The target was the epsilon chain of the chloroplast ATP synthase of rosids, a small subunit of the enzyme that makes ATP during photosynthesis. Its binding site was a face of β-strands and their adjoining loops, and the starting design was a 93-residue minibinder. Every structure and every statement about binding reported here came from computational prediction, and none from measurement.

Target sequence: MTLNLCVMTSKRILWDSKVKVKEIILSTDSGQIGVLPNHIPTVTGLDMGVLKIRLNEQWFTIAVMGGFARIVNNEIMVFAHDAERGSDIDPQEAQQTLQIAEDHLRKAKAEGEETTEADQAVKRAKLRIKAIHAISVTSEYVQIEEPTA

Starting design: DEYKRERRRILKELQEEAKELLEQVKRDGKFDERIEAIVDDMISFLGKLIRIADSIDEEFFERIRKFFREFLELLKNGDAADIEAAGARRRRR

Backbone model:
């Protein structure tokens, strides 16, 4: 038994499952939701988090910057405000972006400035790193076949 | 041009349906504030899609239409006890 997954933003489809998915893990503000076949009808808001997708023994990730999802009849559709496939993220660039975001936050705090945007930039950068690490635990990711739009 | 005008019309209708649903949900208290937050986010997202309706390709548009129609029908016609809501839109303090 499998799931059909579609992940999209307002600009494009990042995942459109012609490849049957075994399990999905979604991040919400109340915690993670694990979705297996025959999950009850569910609607959820999504927090900034890593969407994890299992194809047999292999996991793929998408960094999701908020959104909402519908789970019905083994179909999961995710609309994200912004999203990035973990396999598309350059690890070196992601680390540099995190460092820049952290430095900016540190300076904003030291100067007594509003930190909301700087906090969000750090959260986004950490999420991108988390999405990379969830893939890279296994060295066999060099031949990842993901559905694309 | 007729296809593009029709797509924009359909997206506007879905957004108006979502707005009407939000008002009904707030009035009846049928669903909790997590559902209200989700529907409010859907209204905003549909607004973005309306702005770019002319550049949405036909296949992508059909996926969008199916999703929102089914989502809204689930909330309008479904029993609140049979629909699980998880997570809520983040709120500022």
């Amino acid at each position: 038994m499998t799931l059909n997954l579609c992940v999209m933003t307002s600009k494009r489809i990042l995942w459109d499952s012609k490849v049957k998915v075994k399990e999905i893990i979604l991040s919400t503000d109340s915690g993670q939701i694990g979705v297996l076949p025959n999950h009850i009808p569910t609607v959820t808001g999504l927090d900034m988090g890593v969407l994890k997708i299992r194809l047999n023994e292999q996991w793929f990730t998408i960094a999701v910057m908020g959104g909402f999802a519908r789970i019905v009849n083994n179909e999961i559709m995710v609309f994200a405000h912004d999203a990035e496939r973990g396999s598309d993220i350059d690890p070196q660039e992601a680390q540099q972006t995190l460092q820049i975001a952290e430095d900016h936050l540190r300076k904003a705090k030291a100067e007594g400035e509003e930190t909301t945007e700087a906090d969000q930039a750090v959260k986004r950068a950490k999420l991108r790193i988390k999405a990379i690490h969830a893939i890279s635990v296994t060295s066999e990711y060099v031949q990842i076949e993901e559905p694309t739009a | 041009d007729e296809y593009k005008r029709e797509r924009r019309r359909i997206l506007k209708e879905l957004q108006e349906e979502a707005k009407e649903l939000l008002e009904q949900v707030k009035r009846d208290g049928k669903f909790d504030e997590r559902i209200e937050a989700i529907v409010d986010d859907m209204i905003s997202f549909l607004g973005k899609l309306i702005r770019i309706a002319d550049s949405i390709d036909e296949e992508f548009f059909e996926r969008i239409r199916k999703f929102f129609r089914e989502f809204l029908e689930l909330l309008k016609n479904g029993d609140a006890a049979d629909i699980e809501a998880a997570g809520a839109r983040r709120r500022r303090r």

The binder's second and third helices lay across the target surface around V43, F68 and F79, while a short binder strand paired with the backbone of target residues P41 to G45. Each mutant was made from the running best and compared with it. All changes refer to binder residues.

The first mutant carried F67→A in helix 3, where the phenylalanine had rested on target M77 and F79. With this change, affinity was predicted to increase, and the mutant became the running best. The alanine still touched F79, and binder R89 gained contact with target I33. The ring may have been bulkier than this spot comfortably allowed.

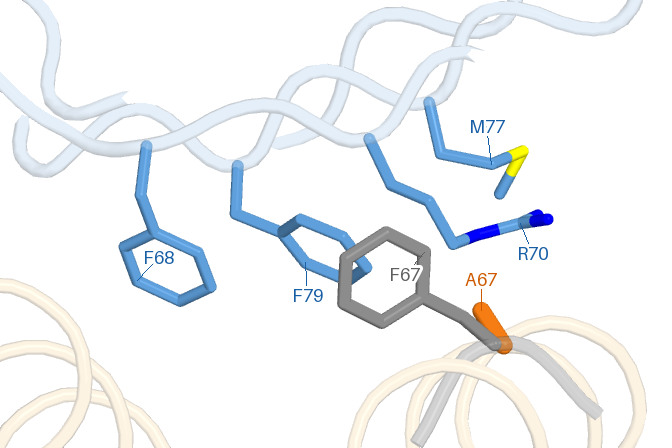
F67→A beside target F68, R70, M77 and F79, with the old side chain in gray, the new one in orange and target residues in blue. Only one of the repeated predictions is pictured each time, with dashes for its possible hydrogen bonds; the description keeps to bonds found in a majority of the models.

The next mutant combined I38→T and F45→N in helix 2. I38 had contacted target V43, T44, G45 and F68, and F45 had contacted target T9, S10, F68 and F79. Predicted target engagement was greatly reduced, and no reliable bound arrangement emerged. Two polar substitutions probably deprived the interface of hydrophobic packing, although their effects could not be separated.

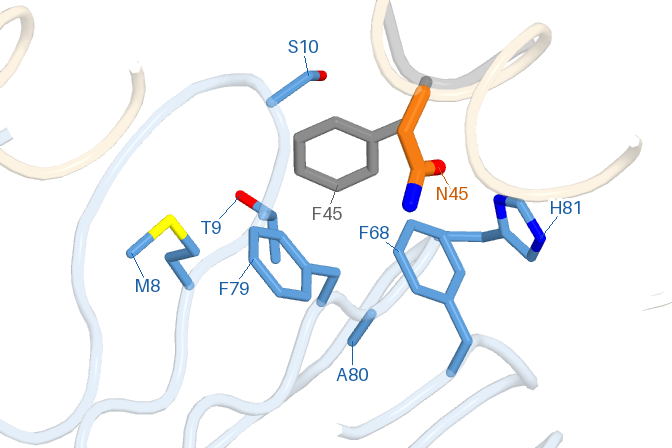
F45→N, laid onto the earlier pose, near target T9, S10, F68 and F79.

I64→R replaced a helix 3 residue that had only grazed target M8. Modelled binding deteriorated sharply, and the binder could not be placed with confidence. A long, charged side chain was presumably hard to accommodate in this nonpolar neighbourhood, however little the isoleucine had touched.

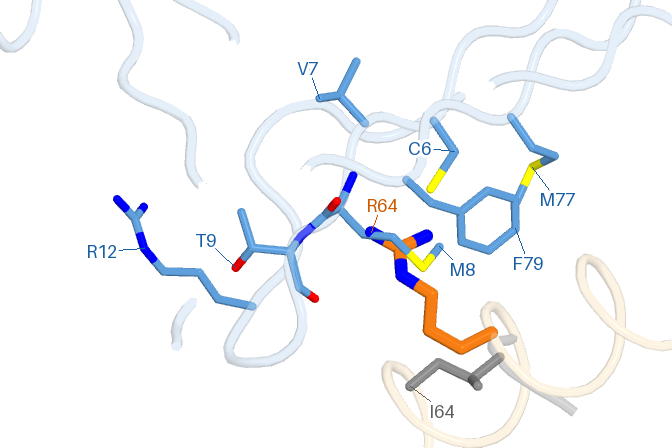
I64→R, laid onto the earlier pose, near target C6, M8, M77 and F79.

F45→L exchanged the ring lying against target T9, S10, F68 and F79 for an aliphatic side chain. Computed against the running best, the outcome was strongly negative. Leucine kept both phenylalanine contacts but lost T9 and S10, and small gains along helix 3 did not compensate. Hydrophobicity alone thus seemed insufficient without the ring's reach.

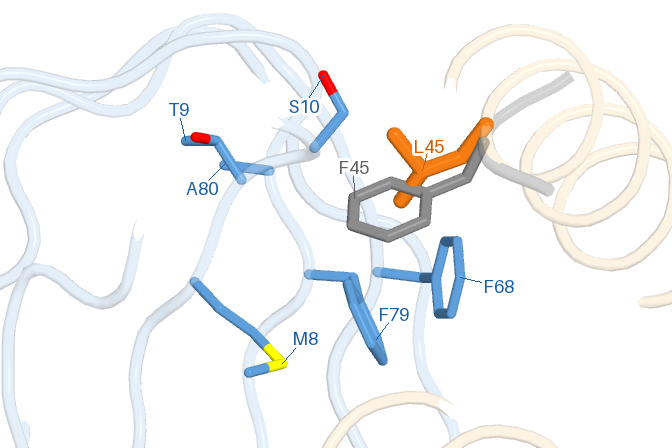
F45→L among target T9, S10, F68 and F79.

R89→A shortened a loop residue that had leaned on target I33. Affinity was expected to stay about the same, and the running best was retained. Alanine made no stable contact, while binder F45 picked up target A80 and binder I52 picked up target K11. The arginine's contact appeared dispensable.

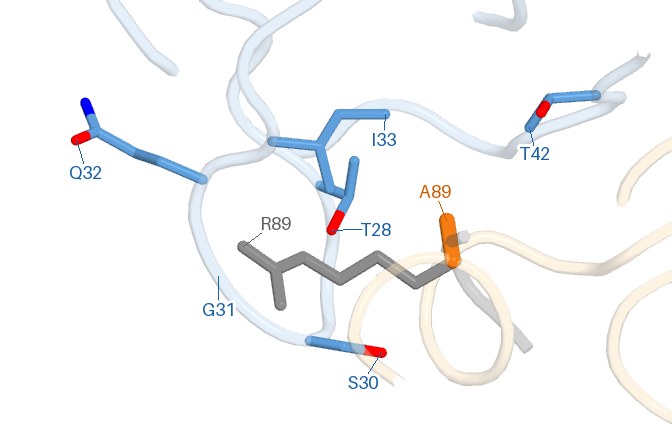
R89→A near target S30, Q32 and I33.

D41→T altered a helix 2 residue that had packed against target F68 and H81 and hydrogen-bonded to the histidine. The predicted effect on engagement was a large loss. Threonine touched target G67 and F68 but no longer H81, and the binder shifted, losing contacts made by its I38, I83 and R89. The carboxylate's hydrogen bond had probably helped to fix the helix in position.

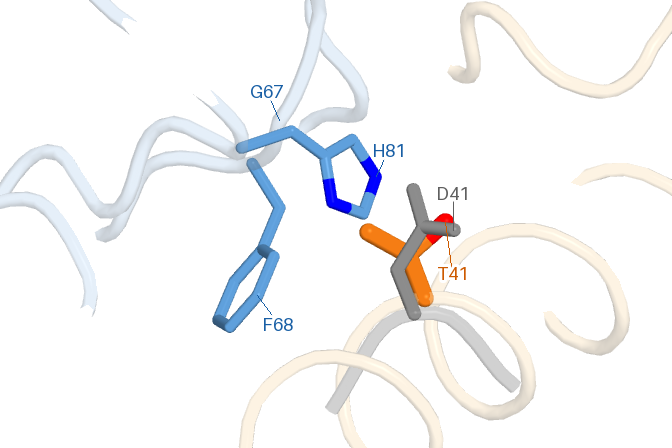
D41→T beside target G67, F68 and H81.

F60→Q and R91→F were introduced together. F60, in helix 3, had covered target M8 and the loop from S10 to I13, whereas the loop residue R91 had no lasting contact. Predicted binding fell far below that of the running best. Q60 retained only I13, and F91 reached target Q32 and I33. Loss of the broad aromatic contact was the likelier cause, though neither change was tested alone.

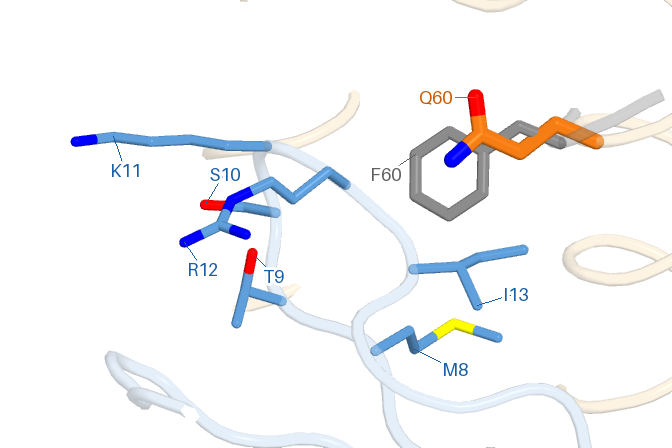
F60→Q beside target M8 and the loop from T9 to I13.

Another mutant paired K48→R, at a helix 2 position touching target S10, with I64→R, at the position bordering target M8. The computed outcome was strongly unfavourable, with no dependable pose. Since I64→R had done as much by itself, little could be inferred about K48→R.

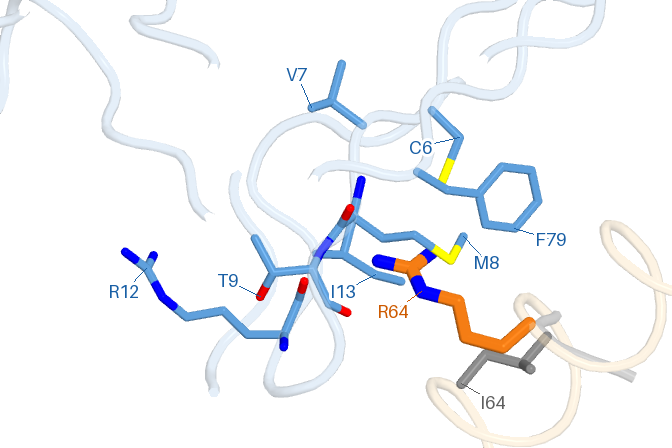
I64→R, laid onto the earlier pose, near target M8, R12, I13 and F79.

I38→A and R89→Q replaced the isoleucine on target V43, T44, G45 and F68 and the arginine on target I33. With this pair, affinity was expected to decrease. A38 only brushed V43 and F68, and Q89 held no steady contact. Binder I35 gained target V43, while binder F71 lost target A69. Given the earlier tolerance of R89→A, the reduced packing at position 38 was probably responsible.

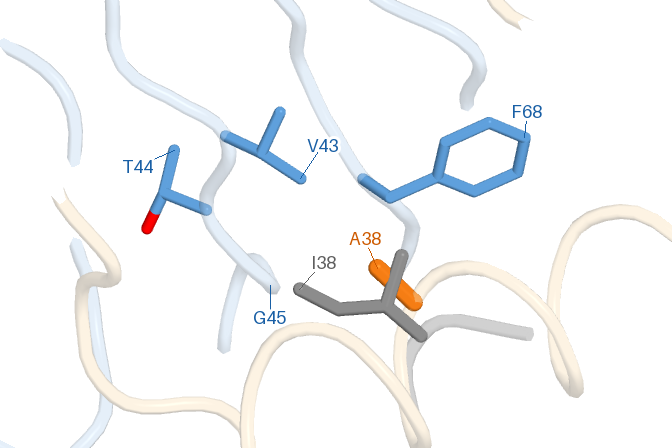
I38→A beside target V43, T44, G45 and F68.

I52→V in helix 2 was combined with L75→N in helix 3. I52 had lightly touched target S10 and K11, and L75 had packed against target V43. Modelled engagement was much reduced. V52 still grazed S10, but N75 lost its hold on the target, the binder moved, and its F71 left target A69 and F79. Replacing leucine with a polar residue was the more drastic change and the more plausible cause, although it was not isolated.

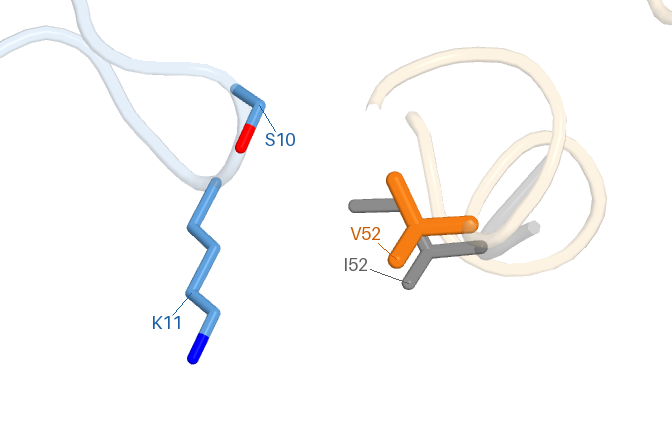
I52→V beside target S10 and K11.

I38→Q again altered the residue facing target V43, T44, G45 and F68, this time alone. Predicted binding worsened greatly, and no credible pose was obtained. Together with the threonine and alanine mutants, this suggested that the patch required a sizeable nonpolar side chain and suited polar groups especially poorly.

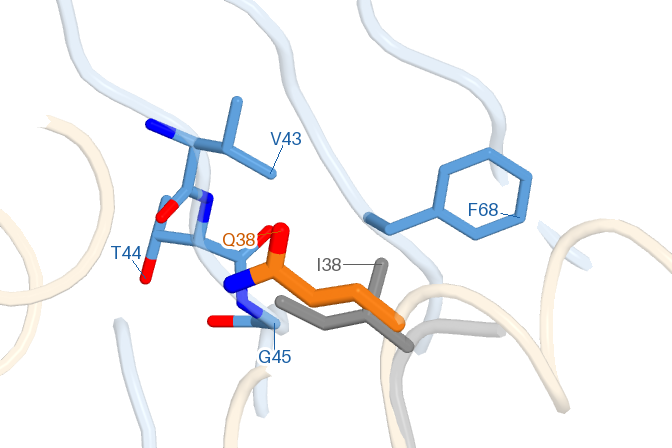
I38→Q, laid onto the earlier pose, beside target V43, T44, G45 and F68.

A86→I enlarged a residue of the binder's strand that had made only marginal side-chain contact with target T42, V43 and T44. The computed result was positive for binding, and this mutant became the running best. Isoleucine packed against target T28, I33 and T42, while binder R89 gave up I33. A β-branched residue suits a strand, and this one probably filled space that alanine had left open.

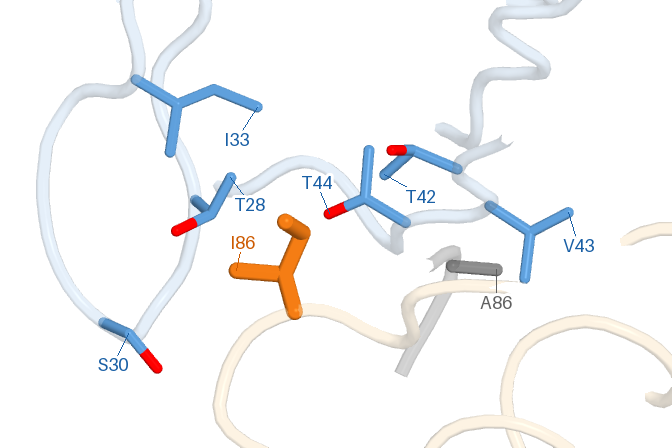
A86→I among target T28, I33, T42 and V43, with the old binder laid onto the new pose.

F68→P and F71→H changed two rings in helix 3. Binder F68 had met target F68 and F79, and F71 had spanned target V43, F68, A69, R70 and F79. Affinity was predicted to drop steeply, and the complex could not be modelled with confidence. Proline may have disrupted the helix and histidine may have weakened the nonpolar packing, but their shares were unresolved.

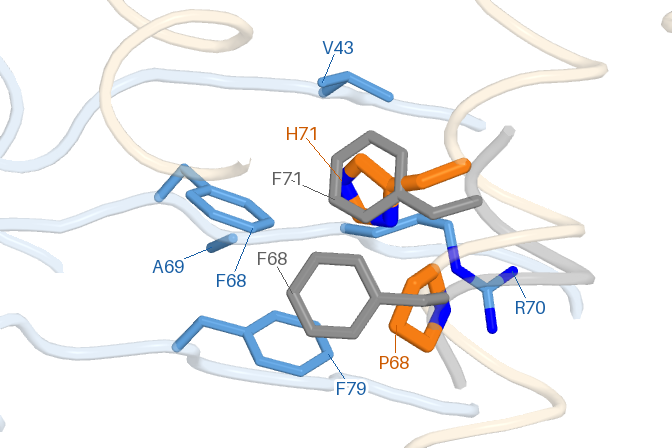
F68→P and F71→H facing target V43, F68, A69, R70 and F79.

R89→K changed a loop residue that by then had no persistent target contact. Predicted engagement was comparable to that of the running best, which was kept. Lysine lay against target D29 and formed a backbone hydrogen bond with it, but this peripheral contact apparently added little.

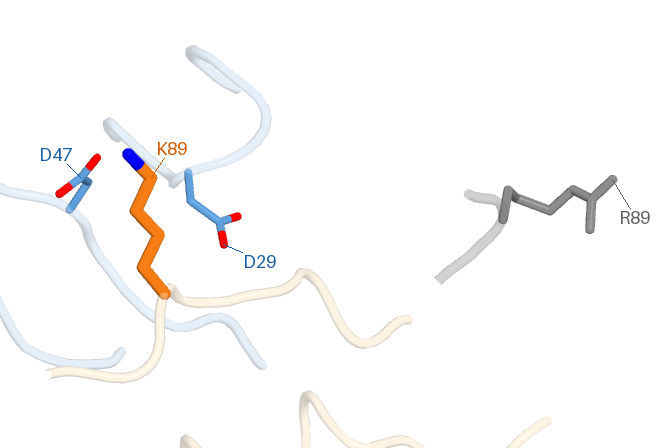
R89→K near target D29 and D47, with the old binder laid onto the new pose.

F45→L was then made in the newer background, where the ring touched target T9, S10, F68, F79 and A80. Modelled binding deteriorated markedly. Leucine again retained only F68 and F79, and binder F71 lost target F79, although binder L74 gained target V43. The repeated result supported a need for the larger ring.

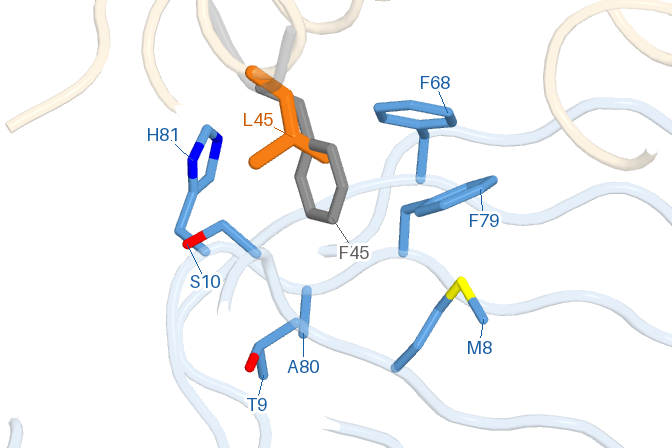
F45→L among target T9, S10, F68, F79 and A80.

F68→L in helix 3 was paired with E84→Q in the strand. Binder F68 had contacted target F68 and F79, while E84 had touched target I40 and T42 and formed backbone hydrogen bonds with P41 and V43. The computed outcome was favourable, and both changes were kept. Leucine preserved both contacts, and glutamine kept I40 and the backbone bonds. Target T42 was now touched by binder I83 instead, and binder E70 no longer lay close to the like-charged target E75. Relief of that repulsion may have helped, but the contacts did not clearly explain the gain, and neither change could be credited alone.

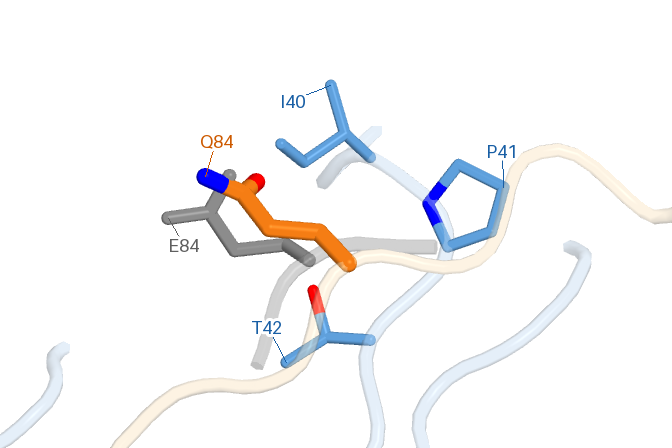
E84→Q beside target I40, P41 and T42.

This mutant, carrying F67→A, F68→L, E84→Q and A86→I, was the best overall. It was predicted to bind far better than the starting design, with a confidently modelled interface.

Final design: DEYKRERRRILKELQEEAKELLEQVKRDGKFDERIEAIVDDMISFLGKLIRIADSIDEEFFERIRKALREFLELLKNGDAADIQAIGARRRRR

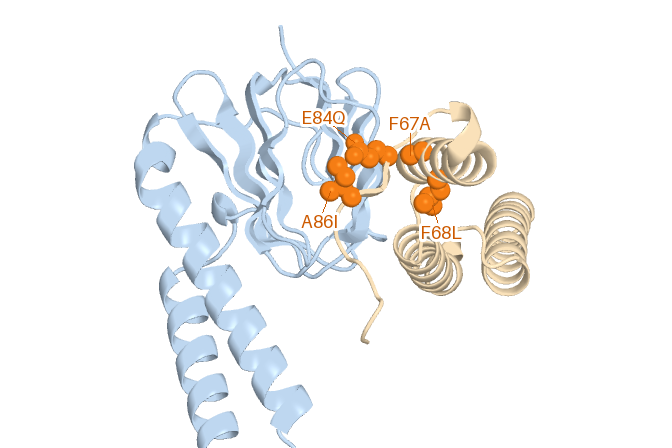
The final complex, with the target in pale blue, the binder in pale orange and side chains that differ from the start as orange spheres.

The predictions favoured a binder that covered target V43, F68 and F79 with well-fitted nonpolar side chains. The clearest preferences were isoleucine at binder position 38, phenylalanine at 45 reaching target T9 and S10, and aspartate at 41 bonded to target H81. Paired changes suggested, less firmly, that binder F60, F71 and L75 should also be preserved. Size mattered in both directions, since alanine was preferred at 67 and leucine was accommodated at 68, whereas the strand paired with target P41 and V43 benefited from isoleucine at 86, against target I33 and T42. Position 89 was permissive. The models disfavoured polar or small residues at 38, a smaller side chain at 45, loss of the H81 bond from 41, arginine at 64 and, probably, proline within helix 3.